User: What chemical problem does this site on the galectin from the hagfish Eptatretus burgeri pose for a minibinder?

Model: It mixes greasy and charged surfaces. Aromatic and aliphatic side chains lie on strands among acids, bases and polar loops, so a binder must cover nonpolar surface without stranding a charge. All structures and binding effects described here are computed predictions, not laboratory measurements.

User: Here is the target: MASLLTVPVPSHYFHILLQNLQPGPCPQDSYVKGTVAERFPLASSRQNILKIVLHEGMQDEETPAHITINVYFFGSLAEEADSTIREADLLALTGFQVTNSPSRKKDGHFHLQLELSKEDHSVVFF

And the starting binder, with two helices: SLSFEEKFEQALREFLELSAEITADFKRNLAAGESDPEDELENFIVLMGFNLRIFKNRVAEARQ

In silico complex, binder last:
Amino acid sequence: MASLLTVPVPSHYFHILLQNLQPGPCPQDSYVKGTVAERFPLASSRQNILKIVLHEGMQDEETPAHITINVYFFGSLAEEADSTIREADLLALTGFQVTNSPSRKKDGHFHLQLELSKEDHSVVFF
Amino acid sequence: SLSFEEKFEQALREFLELSAEITADFKRNLAAGESDPEDELENFIVLMGFNLRIFKNRVAEARQ
């Protein structure tokens, strides 16, 4: 089953702002959107993990300016994401899990993070 | 079809195997000294958390 699609997110899906995320599974028919601000080398020895930083742009001038969030891909999805996702790409993500960030205060990113895997049926739209 | 106990043992075995691999990778990467130890710790924590969540989900499915 394809997990990275070069098609728009379905029009009935609800856009969740990062500031409104809650820990736990991505709500049904919902997505987050942002631009890849940074991508880290694939950690590919025996367990694949890819980290990116997603930057949510303003939807208008009155929203909180810029939120950056750590996003992790696991397993074969990490491998596919590493070969496909580039810095500056605009992504829509669905089917993720939301957890507390273990980075604490070190990197200044949002206190929640996103986790994507084929096990969770996560999907990336370009 | 497998019983709950057999499904649980299979899920536990897979969890322990992946945990050992994640731990071995972590130790090897720290010993190599080529990356920031804080980044290696972050990866370890996130991978172990994911592995535990997979295990929990498999146990929940086995009860159904």

The first round makes L18I, E21R and D36E. Binder L18 grazes target Q47, E21 lies against target R46 and hydrogen-bonds to Q47, and D36 forms a salt bridge with target K106. Is predicted binding enhanced?

Model: No, essentially unaltered, so the starting design remains the current lead. None of the new side chains holds a steady contact, and binder L47 loses target Q47. Binder E40 gains a salt bridge with target R46, which may compensate.

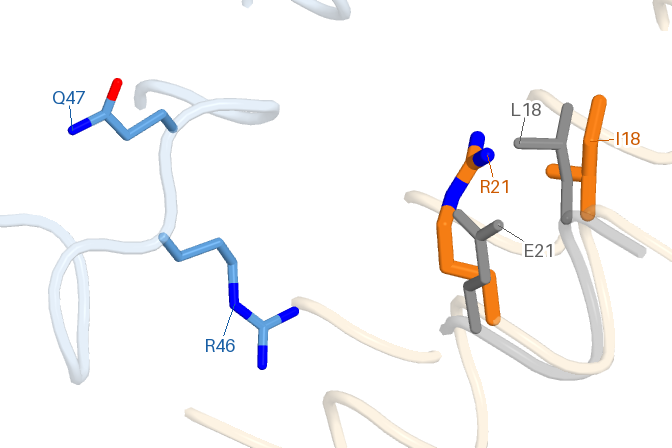
E21R and L18I near target R46 and Q47, with old side chains gray, new ones orange and target residues blue. Only one of the repeated predictions is pictured each time, with dashes for its possible hydrogen bonds; the text counts only contacts that most of the models share.

User: Next, E21Q comes with V46T. In helix 2, binder V46 nestles against target I49, Y72, F74 and P102. Do you expect affinity to go up or down?

Model: Down, in the prediction. Q21 has no steady contact, and T46 keeps Y72 and F74 but loses I49 and P102. New contacts elsewhere with target S45 and R46 do not make up for it. Threonine's hydroxyl may suit this greasy patch poorly, though the substitutions are not separated.

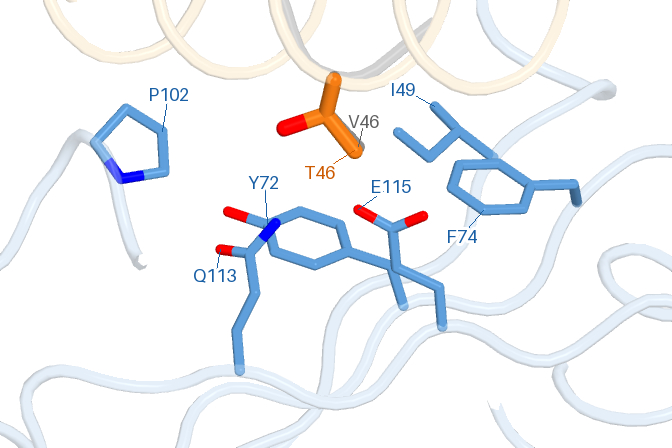
V46T among target I49, Y72, F74 and P102.

User: Now R28L, E42K and R53I. Binder R28 brushes target S45. E42 pairs with target K51 and hydrogen-bonds to Y72 and S103, while R53 rests on target Q97 and bridges to E115 and D120. In which direction is binding predicted to move?

Model: Sharply downward, with no reliable bound arrangement. Lysine would face the target's own lysine, and isoleucine cannot pair with acids, so either could be responsible.

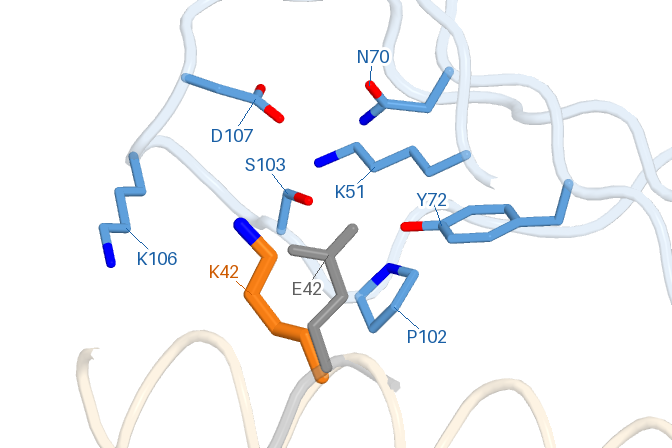
E42K laid onto the current lead's pose, near target K51, Y72 and S103.

User: Consider D39E with R53E. Binder D39 only skims target K106, and R53 has its two acidic partners. Will the modelled target be bound less tightly?

Model: Yes, far less tightly, and the binder cannot be placed with confidence. D39E merely lengthens an acid, so the likelier cause is E53, which would bring negative charge to target E115 and D120.

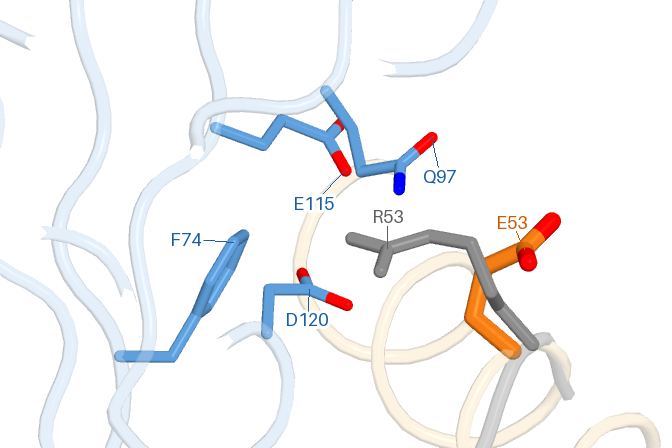
R53E laid onto the current lead's pose, near target Q97, E115 and D120.

User: What of D25Q, R28Q and R58K? Binder D25 hydrogen-bonds to target S45, which R28 brushes, and R58 grazes target E119. Is computed binding enhanced?

Model: No, it is about the same, and the current lead stays. Q25 rests against S45 without the hydrogen bond, while Q28 and K58 make no lasting contact. These interactions seem to contribute little in this design.

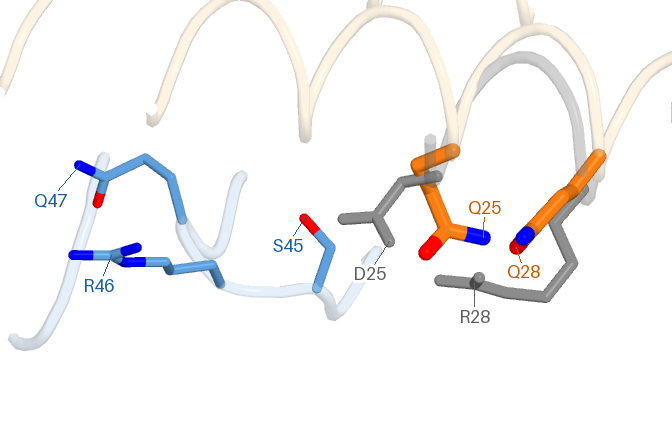
D25Q and R28Q beside target S45, R46 and Q47.

User: Then L18M and I54M. Binder L18 has its faint contact with target Q47, and I54 leans on target E119. Would you expect affinity to move up or down?

Model: Up, as predicted, and this variant becomes the current lead. M18 now packs against Q47, and M54 retains E119. Flexible methionine may fit better along the carbon portions of these polar side chains, but neither substitution can be credited alone.

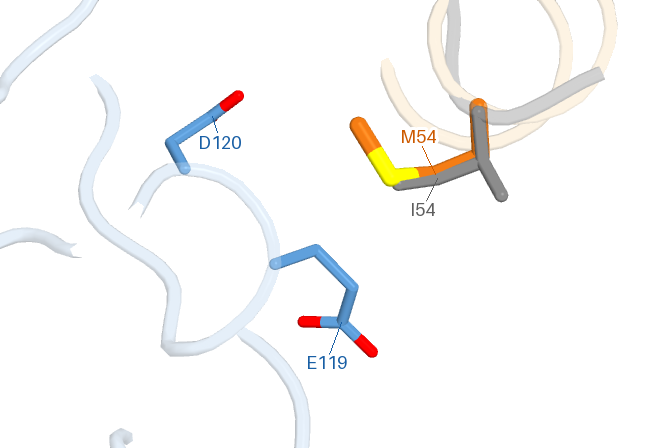
I54M beside target E119 and D120.

User: The next round has D39E, E42Q and F50M. In the current lead, D39 bridges to target K106, E42 binds target K51 and Y72, and F50 sits against target F74 and S117. Which way do they push predicted binding?

Model: Steeply downward, leaving no trustworthy model of the complex. Glutamine cannot form the salt bridge with K51, and methionine lacks a flat ring to set against F74. Both are plausible costs, and the longer acid at 39 could matter too.

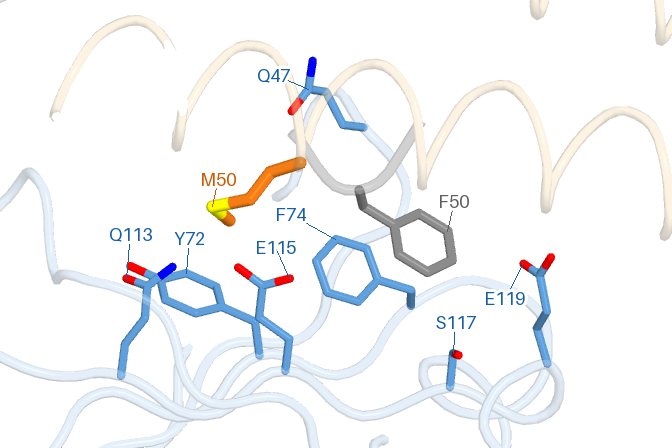
F50M near target Y72, F74 and S117.

User: Take V46R, R53H and M54E. Binder V46 touches target I49, Y72 and F74, R53 holds target E115 and D120, and M54 lies on target E119. Is a looser hold predicted?

Model: Yes, much looser, with no dependable binding position. Each substitution has a possible liability: arginine crowds a nonpolar patch, histidine is short and mostly neutral, and glutamate faces another acid.

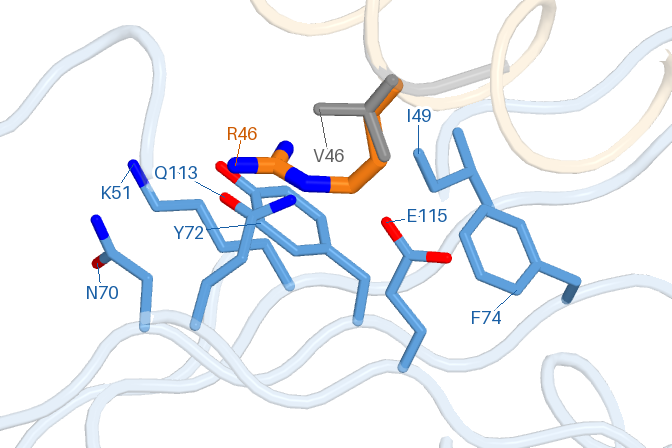
V46R laid onto the current lead's pose, among target I49, Y72 and F74.

User: And V46A, L47E and F50I? All three binder residues touch target F74, and L47 also meets target Q47 and I49. Is modelled binding enhanced?

Model: No, greatly diminished, and no convincing complex emerges. Shrinking two side chains and charging the third probably dismantles the hydrophobic cluster around F74.

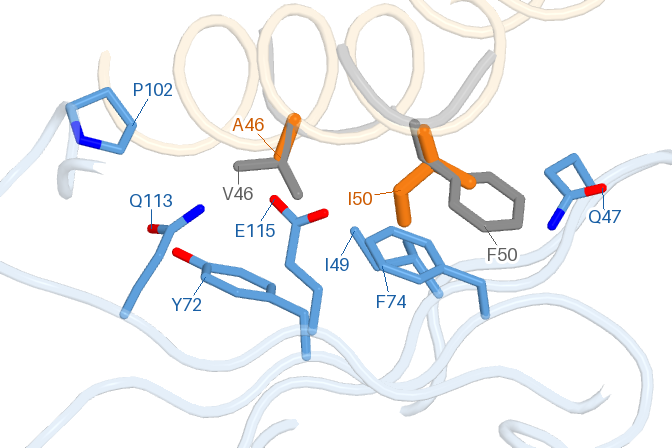
F50I and V46A laid onto the current lead's pose, near target I49, Y72 and F74.

User: I'd welcome your opinion on D25L with F50P. Binder D25 hydrogen-bonds to target S45, and F50 covers target F74 and S117. Does predicted affinity rise or fall?

Model: It falls a long way, and the binder's placement becomes uncertain. Proline removes the ring and tends to disrupt helices. It is the stronger suspect, since losing the S45 hydrogen bond was tolerated with D25Q.

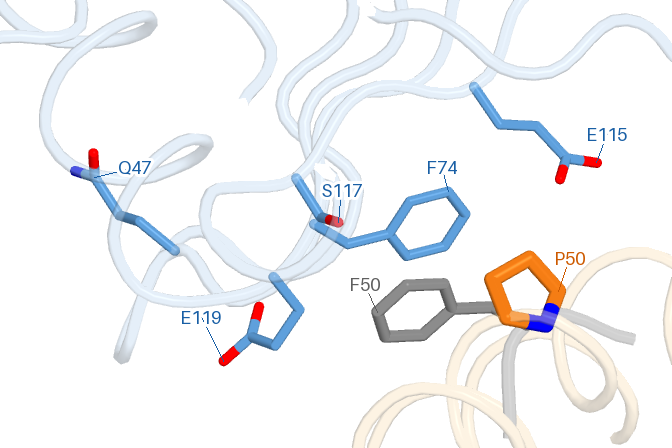
F50P near target F74 and S117.

User: Now E21Y and M54Y. In the current lead, E21 forms a salt bridge with target R46, and M54 contacts target E119. Where does computed binding go?

Model: Far downward, without a credible docked structure. A bulky, rigid ring may not fit at one or both positions, but the contacts do not settle the cause.

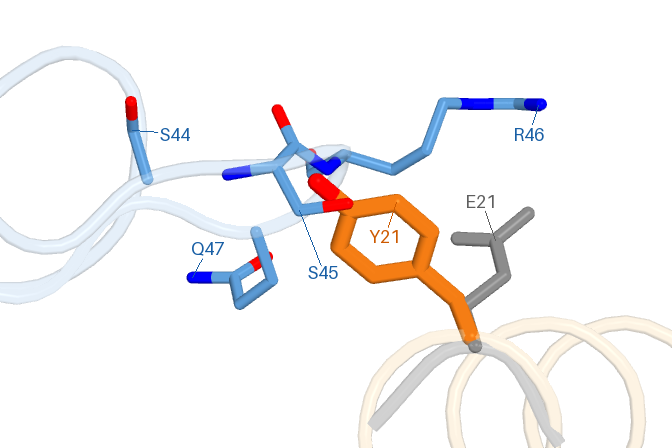
E21Y laid onto the current lead's pose, beside target S45, R46 and Q47.

User: E21R returns, with L47H. Binder E21 pairs with target R46, and L47 lies against target Q47, I49 and F74. Is the target predicted to be bound less tightly?

Model: No, about equally tightly, and the current lead is kept. R21 has no steady partner, binder M18 loses target Q47, and binder V46 loses target I49. Yet H47 still covers I49 and F74, so its ring may stand in for leucine. The salt bridge from position 21 appears dispensable.

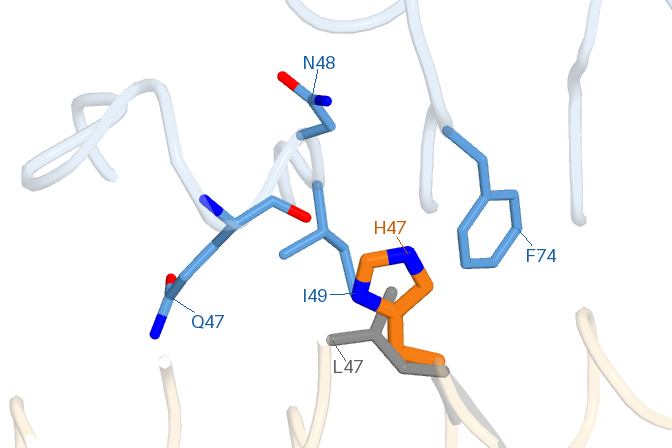
L47H beside target Q47, I49 and F74.

User: Next are M18I, N29L and K56Q. Binder M18 rests on target Q47, while N29 and K56 have no steady target contact. Is predicted binding enhanced?

Model: Yes, enhanced, and this becomes the current lead. I18 keeps Q47, L29 grazes target S44, and Q56 makes no steady contact. The gains appear at unchanged residues. Binder D25 now forms a salt bridge with target R46 and a hydrogen bond to its backbone, and binder R28 hydrogen-bonds to the backbone of S44. Helix 1 may be seated better against this loop, though which substitution does it is unclear.

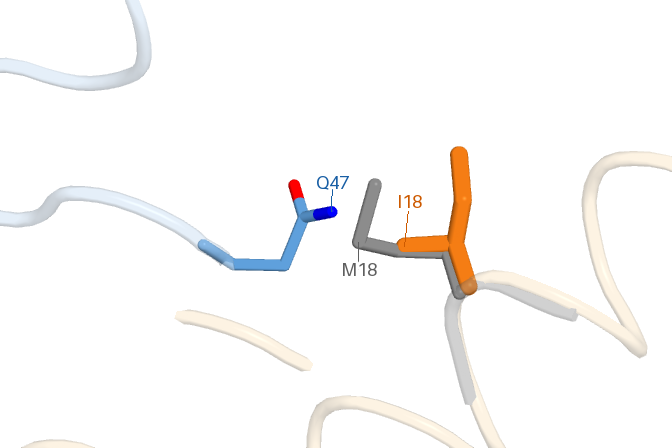
M18I beside target Q47.

User: What about E21D, L29P and E38K? Binder E21 touches target R46 and hydrogen-bonds to Q47, L29 grazes target S44, and E38 skims target R104 and K106. Is affinity expected to go up or down?

Model: Down, in the model. D21 gains a salt bridge with R46, but binder D25 loses its own, and binder R28 loses its bond to S44. P29 and K38 hold no steady contacts. Proline may distort helix 1, and lysine may be repelled by the target's nearby bases.

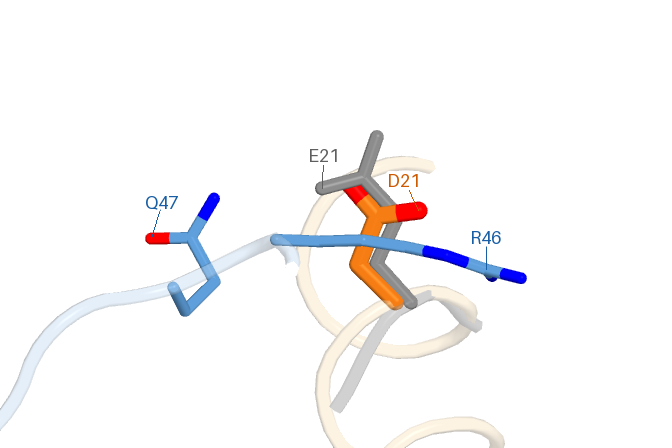
E21D beside target R46 and Q47.

User: Then I18H with D25Q. Binder I18 lies on target Q47, and D25 touches target S45 and grips both the side chain and backbone of R46. In which direction is binding predicted to shift?

Model: Downward. H18 loses Q47, while Q25 touches R46 and hydrogen-bonds to target N48 but forms no salt bridge. Binder E21, I22 and R28 also lose contacts with this loop. D25Q was tolerated earlier, before D25 paired with R46, so its cost may depend on that pairing, although I18H could contribute.

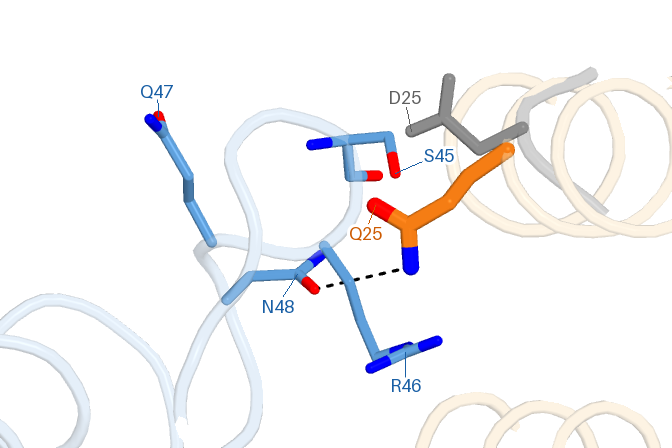
D25Q near target S45, R46, Q47 and N48.

User: D25Q now comes with A24Y. Binder A24 only brushes target R46, which D25 grips. Will the modelled hold be less tight?

Model: Yes, less tight. Y24 finds no steady partner, and Q25 merely grazes target S45. The hydrogen bonds from binder E21 to target Q47 and binder R28 to target S44 also disappear. A second decline with D25Q suggests that aspartate supports this network, though it is never replaced alone.

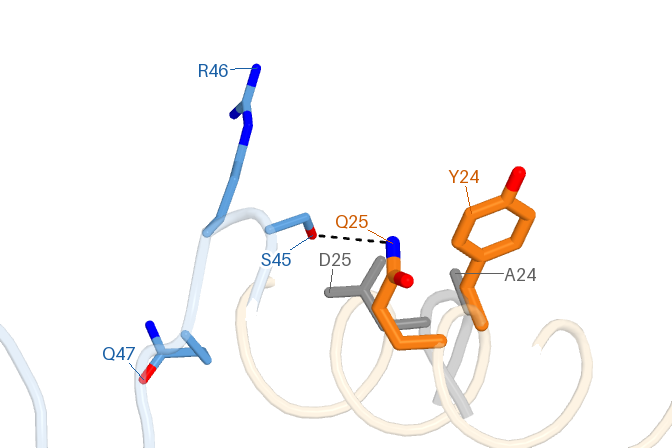
D25Q and A24Y beside target S45, R46 and Q47.

User: Consider E38A and R53S. Binder E38 skims target R104 and K106, and R53 lies on target Q97 while bridging to E115 and D120. Is computed binding enhanced?

Model: No, severely diminished, with no reliable bound structure. E38 makes so little contact that R53S is the likelier cause, as serine has neither the reach nor the charge to engage those acids.

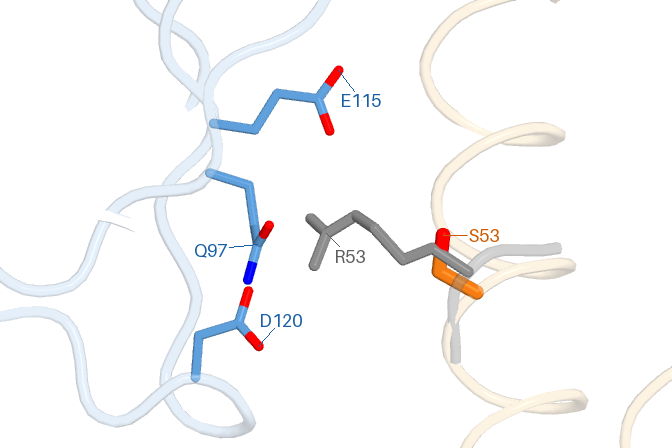
R53S near target Q97, E115 and D120.

User: Which design comes out best overall, and what does this target want?

Model: The best carries L18I, N29L, I54M and K56Q relative to the start. It is predicted to bind far better, with a confidently modelled interface.

Its sequence is: SLSFEEKFEQALREFLEISAEITADFKRLLAAGESDPEDELENFIVLMGFNLRMFQNRVAEARQ

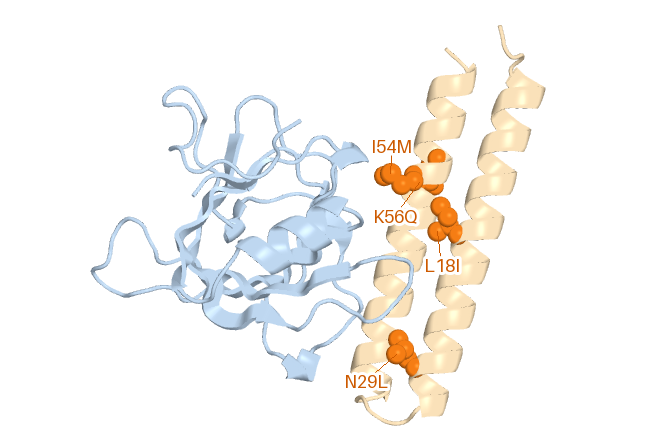
The final complex, with the target pale blue, the binder pale orange and side chains that differ from the start as orange spheres.

The predictions favor a hydrophobic center on helix 2, with binder V46, L47 and F50 covering target I49, Y72 and F74, and I45 against target P102. Position 47 also appears to accept histidine. Complementary charges flank this center: binder E42 for target K51, and binder R53 for target E115 and D120. Every variant replacing E42, F50 or R53 fares far worse, although each carries other substitutions too.

On helix 1, the predictions favor aspartate at 25 for target R46, R28 for the backbone of target S44, and a nonpolar residue at 18 against target Q47. Binder position 21 is more forgiving, and methionine at 54 appears to suit target E119. They disfavor proline in the helices, small or polar residues at 46, tyrosines at 21 and 54 together, and losing or reversing the charges at 42 and 53.